Student: Which surface of the target, ribose 5-phosphate isomerase B from Enterococcus, does this nanobody cover?

Target: MRLGIGNDHKGYYLKKTIGYYLKEQLYDFIDLGTSNGFEVVDYSACVEDICKKIQHEEIDGGILIGGTGIGMSICANKYQNIRAALVQDVFSAKIAKERYDANILCLGEQVCGEGSARMIIDVWLQTAFQGNQQTVL

Starting nanobody, numbered sequentially: QVQLVESGGGLVQAGGSLRLSCAASGFTSEIALSAWYRQAPGKEREWVAAIFEKKGSLKYADSVKGRFTISRDNAKNTVYLQMNSLKPEDTAVYYCYVLADWEYWGQGTQVTVSA

Predicted starting complex, target first:
């Protein structure tokens, strides 16, 4: 699975930690986020970049990291064929993939510790979609 | 009925060891993850260790790497946490957690590490 990771200034440090973790675990990903945590950026720009790359099949899924991730989730879901899930625990991450085939995971640095984020991402990536067994959107 | 029963907690001096057990029963769905969490007084519950059941991969929080070992005995449906080189900051209630069709929590077992 080819991943894109994006952030706004409020999610920069969690994005760095996740990026290191993804590299350490040999996940295939590209960092499409900011290079620092102090330059204020509009989350809609990073959301658009990730969503369009999924739509054009340049990546298979995305991780978007903001302060809470709420704005990113709302924004991303306005894009065609995007299923963005805002999650804060491993149970929600499992459901997001298993039942809804989420192709974007939204996280908040202000609500999600780095240990929890690593576990959430692992659960999301290792869970299979069960479309024939559940109602889909 | 899904049940998780923890045991093995107690009082131990710093540098000592404890082994926690979590006996699981009543699961009819595939288990995705088995884990231990802990909560110290006045702090939020935090993840400690996990087994991703399909791959059998083990993950640890940075604070316990090299000191704690998570393992599973399939014949007994039991998950263990071997805790070595215990420190006072390891004092907490330890919870067994299983992610399957739902999330399931044990009742918790107290671990107290004295200086």
């Amino acid at each position: 699975m080819r991943l894109g990771i994006g952030n706004d200034h409020k999610g920069y440090y969690l994005k760095k930690t996740i990026g290191y973790y993804l590299k350490e675990q040999l996940y295939d990903f590209i960092d499409l986020g900011t290079s620092n945590g102090f330059e204020v950026v509009d989350y809609s720009a990073c959301v658009e970049d990730i969503c369009k790359k999924i739509q054009h099949e340049e990546i298979d899924g995305g991780i978007l990291i903001g302060g809470t991730g709420i704005g990113m989730s709302i924004c991303a879901n306005k894009y065609q064929n995007i299923r963005a899930a805002l999650v804060q625990d491993v149970f929600s991450a499992k459901i997001a993939k298993e039942r809804y085939d989420a192709n974007i995971l939204c996280l908040g640095e202000q609500v999600c510790g780095e240990g929890s984020a690593r576990m959430i991402i692992d659960v999301w990536l290792q869970t299979a979609f069960q479309g024939n067994q559940q109602t889909v959107l | 009925q899904v049940q998780l029963v923890e045991s093995g907690g107690g009082l131990v001096q710093a540098g000592g060891s404890l082994r926690l057990s979590c006996a699981a029963s009543g699961f009819t769905s595939e288990i995705a993850l088995s884990a231990w969490y802990r909560q110290a007084p006045g702090k939020e519950r935090e993840w400690v260790a996990a087994i991703f059941e399909k791959k059998g991969s083990l993950k640890y929080a940075d604070s316990v790497k090299g000191r704690f070992t998570i393992s599973r005995d399939n014949a007994k449906n039991t998950v263990y946490l071997q805790m070595n080189s215990l420190k006072p900051e390891d004092t907490a209630v330890y919870y067994c957690y299983v992610l399957a069709d739902w999330e399931y929590w044990g009742q918790g077992t107290q671990v107290t590490v004295s200086a």

Tutor: A helical patch, where the target's nonpolar V90, F91, M119 and V123 lie beside charged K94, R118 and D122. All structures and binding effects here are computed from models, not measured.

Student: What does K55N+K59Y do in the nanobody's CDR2?

Tutor: It is predicted to be beneficial and becomes the incumbent. K59 had a salt bridge to target D122 and hydrogen bonds to Y21 and Q25. Y59 instead lies against R118, M119 and D122, hydrogen-bonding to the last. N55 gives up a marginal contact with Q126. Binder L33 gains V90, while A32 loses K94, and A50 and F52 lose packing against M119. Tyrosine's mix of ring and hydroxyl plausibly helps, though neither substitution is isolated.

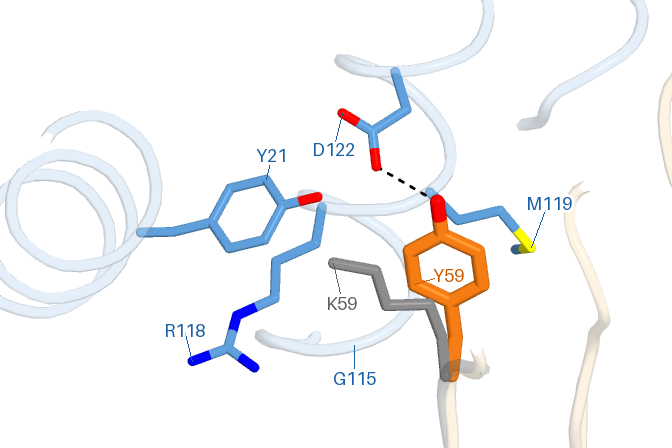
K59Y near target R118, M119 and D122, with the old binder overlaid on the new pose: old side chain gray, new orange, target blue. The close-ups each come from a single predicted structure, whose polar contacts are dashed; a bond that most other predictions lack is treated as absent in the text.

Student: And Y97W, in CDR3?

Tutor: Expect a large reduction in affinity. Either ring contacts target V90, and binder A32 and K54 even gain contacts, so these don't explain it. Tryptophan may be too bulky.

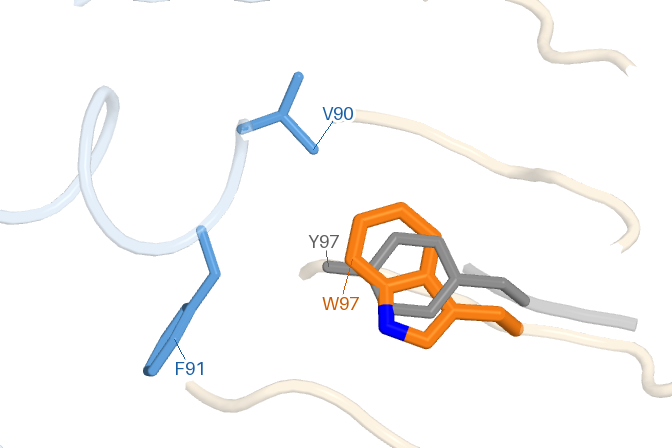
Y97W beside target V90 and F91.

Student: What about Y59K+W102G+E103D?

Tutor: This mutant is predicted to be strongly deleterious. It has no reliable pose, so new contacts are unknown. It removes the tyrosine and shortens both CDR3 side chains that lay against target F91; the blame can't be divided.

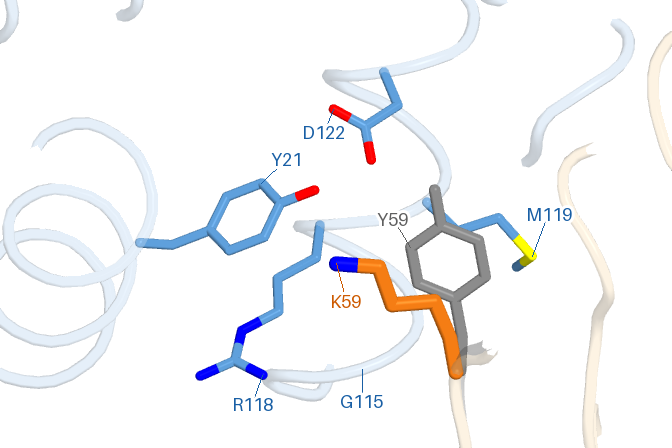
Y59K near target R118, M119 and D122, overlaid on the earlier pose.

Student: How does A32I fare in CDR1?

Tutor: It is expected to enhance affinity and is carried forward. Alanine had no consistent contact, whereas isoleucine reaches target K94, probably nestling against its hydrocarbon stem. Binder D101 also gains a backbone hydrogen bond to K94.

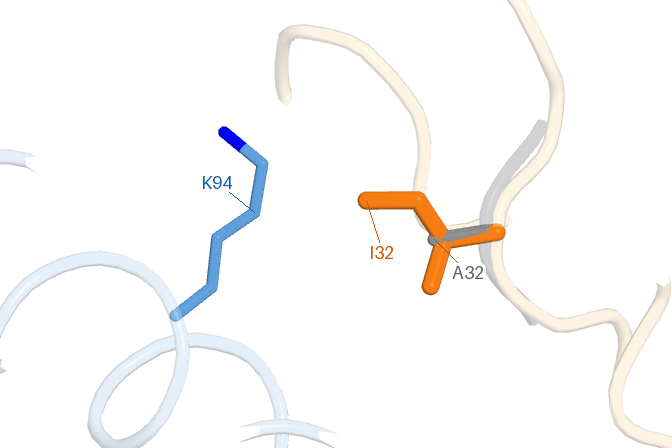
A32I beside target K94.

Student: Then I32G+Y59E+L99V?

Tutor: Predicted affinity falls sharply, and the model finds no convincing arrangement. Glycine removes the side chain against target K94, glutamate puts negative charge near D122, and valine shortens the CDR3 leucine that spanned V90, F91, K94 and V123. Any could contribute.

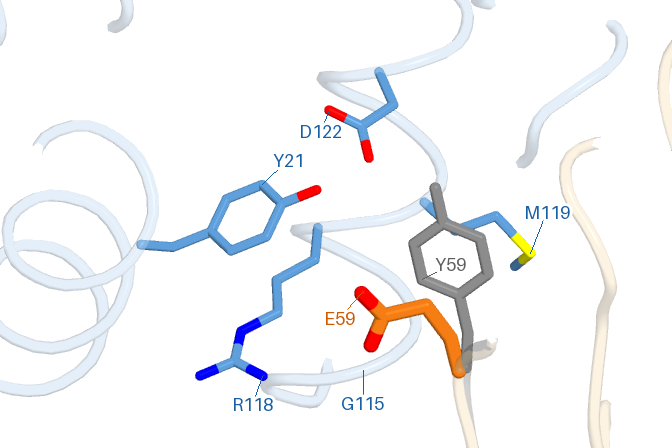
Y59E near target R118, M119 and D122, overlaid on the earlier pose.

Student: What happens with L33F+A50E+L99S?

Tutor: The prediction is strongly deleterious, with no dependable pose. Binder L33 rested on target V90 and M119, and A50 grazed M119. Adding bulk and charge there, while making position 99 small and polar, probably disrupts a nonpolar fit.

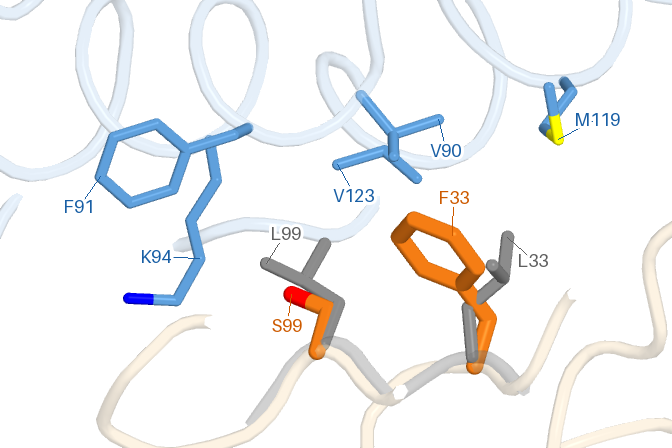
L33F+L99S near target V90, F91 and M119, overlaid on the earlier pose.

Student: And L99H alone?

Tutor: That is expected to reduce affinity greatly. The pose becomes uncertain with this single substitution, suggesting that a flat, polar ring cannot replace leucine among target V90, F91, K94 and V123.

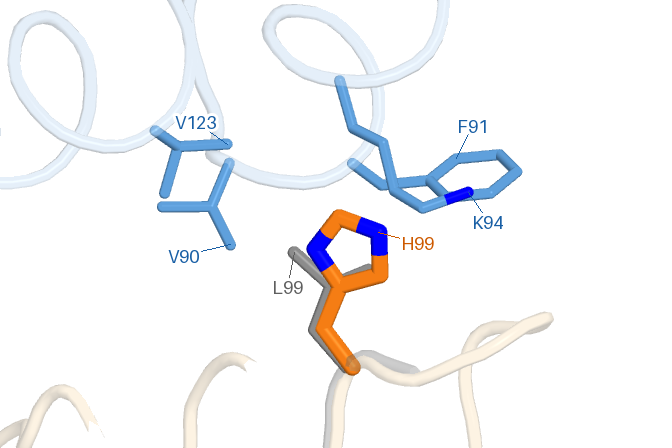
L99H near target V90, F91, K94 and V123, overlaid on the earlier pose.

Student: What of F52T+Y59F in CDR2?

Tutor: The pair is predicted to be highly deleterious. F52 covered target D122, V123 and Q126; threonine only brushes D122. F59 keeps tyrosine's packing and adds Y21, but has no hydroxyl to bond with D122. Either loss could matter.

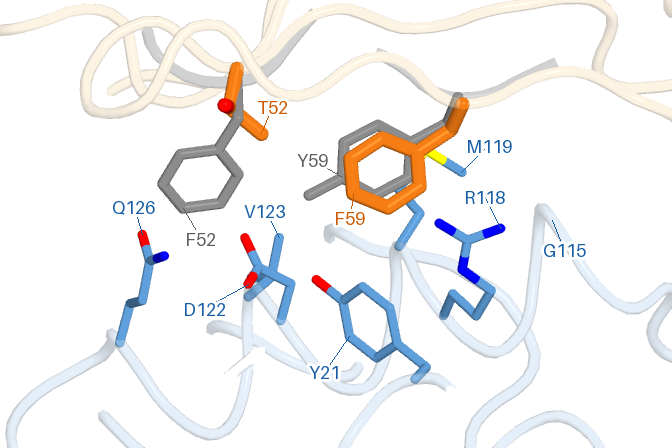
F52T+Y59F near target Y21, M119, D122 and V123.

Student: How about A100S in CDR3?

Tutor: It is predicted to be neutral, so the incumbent stays. Both residues hydrogen-bond to target K94 through their backbone, which presumably makes this side-chain swap unimportant.

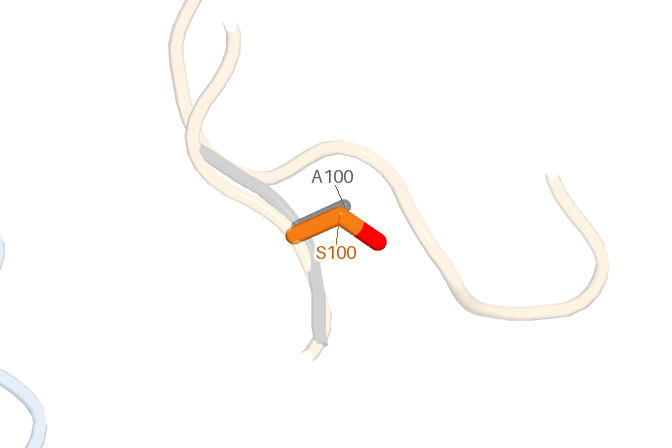
A100S, with no target residue close enough to draw.

Student: And Y97K+L99K?

Tutor: A steep drop in affinity is expected, and no trustworthy pose emerges. Both original side chains lay against target V90. Lysines would bring charge onto that nonpolar surface, with K99 possibly repelled by target K94.

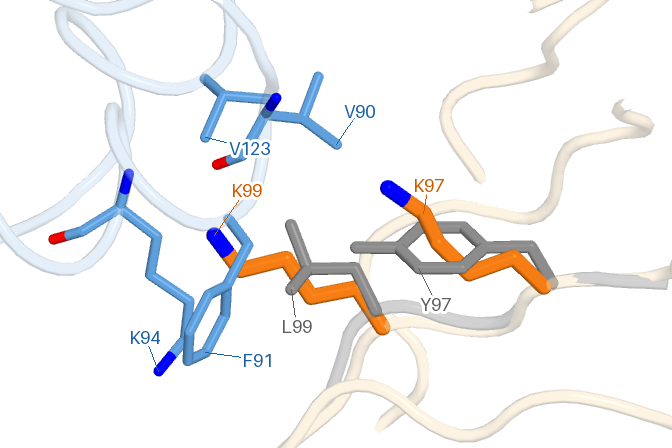
Y97K+L99K near target V90, F91 and K94, overlaid on the earlier pose.

Student: What does A100S+W102S do?

Tutor: Predicted affinity is about unchanged, and the mutant isn't kept. S100 now only skims target K94, and S102 scarcely reaches F91, where tryptophan packed. That large ring appears dispensable.

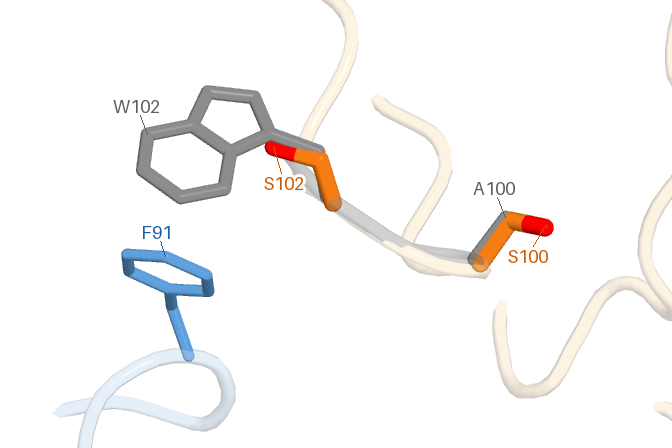
A100S+W102S with target F91.

Student: What about Y59H+D101V?

Tutor: It is expected to reduce affinity substantially. Histidine contacts target Y21 and M119 but loses R118 and D122, including the hydrogen bond. Binder F52 gains M119, while L33 loses it and W47 loses S116. V101 keeps the backbone bond to K94, so histidine is the likelier cause, though it isn't isolated.

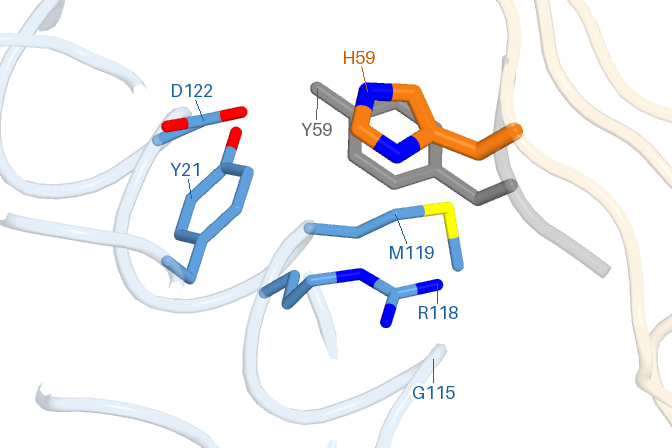
Y59H near target Y21, R118, M119 and D122.

Student: And F52G+Y97V?

Tutor: These are predicted to be deleterious together. Glycine abandons target D122, V123 and Q126, valine no longer holds V90, and binder D101 loses its bond to K94. Both replacements seem too short to reach the surface.

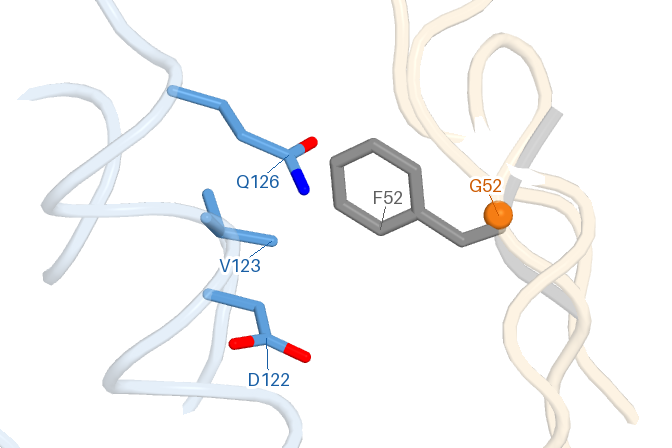
F52G near target D122, V123 and Q126.

Student: How does F52L+L58K+W102S fare?

Tutor: It is expected to enhance affinity and becomes the incumbent. L52 meets target D122, V123 and Q126 more lightly than phenylalanine, S102 leaves F91, and neither residue at 58 makes a lasting contact. The contacts don't explain the gain. W102S was in a neutral pair earlier, hinting at the CDR2 substitutions, but neither can be singled out.

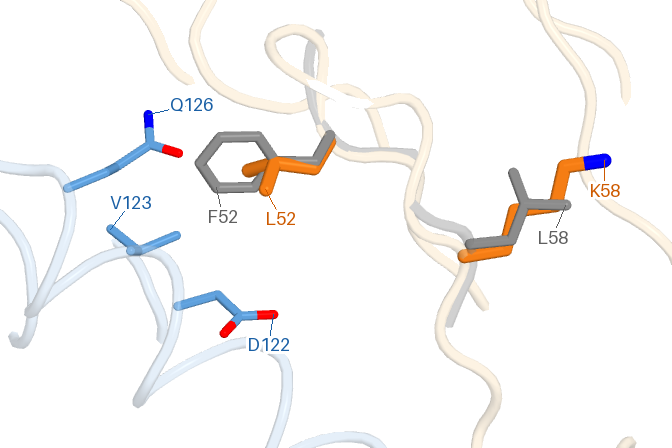
F52L+L58K with target D122, V123 and Q126.

Student: And L52I?

Tutor: Affinity is predicted to fall steeply. Isoleucine presses against target D122 and loses leucine's light contacts with V123 and Q126. Like threonine, it branches next to the backbone, which may fit poorly here.

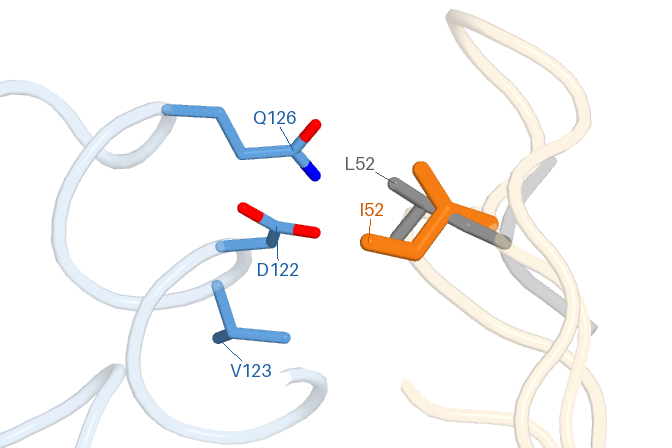
L52I near target D122, V123 and Q126.

Student: Which design is best overall?

Tutor: The one carrying A32I+F52L+K55N+L58K+K59Y+W102S, predicted to bind far better than the start, with a confidently modelled interface.

Final nanobody: QVQLVESGGGLVQAGGSLRLSCAASGFTSEIILSAWYRQAPGKEREWVAAILEKNGSKYYADSVKGRFTISRDNAKNTVYLQMNSLKPEDTAVYYCYVLADSEYWGQGTQVTVSA

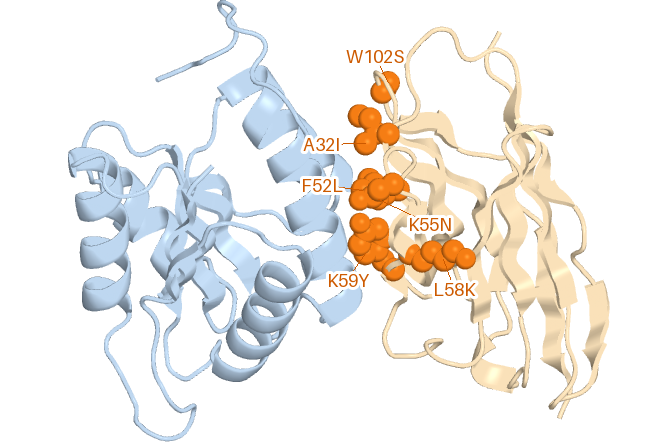
The final complex, target pale blue and binder pale orange, with side chains that differ from the start as orange spheres.

Student: So what does this target want from a binder?

Tutor: The predictions favor nonpolar cover over target V90, F91 and M119, supplied by binder L33, L99, Y97 and framework W47, with E103 also against F91. They favor isoleucine at 32 against K94, and tyrosine at 59, lying along R118 and M119 while hydrogen-bonding to D122. Position 52 accepts leucine or phenylalanine, and serine is tolerated at 100 and 102.

They disfavor histidine at 99, tryptophan at 97 and isoleucine at 52. On weaker evidence from combined substitutions, they also argue against replacing Y59, shrinking 97 or 99, putting glycine or threonine at 52, and bringing new charges onto the nonpolar patch.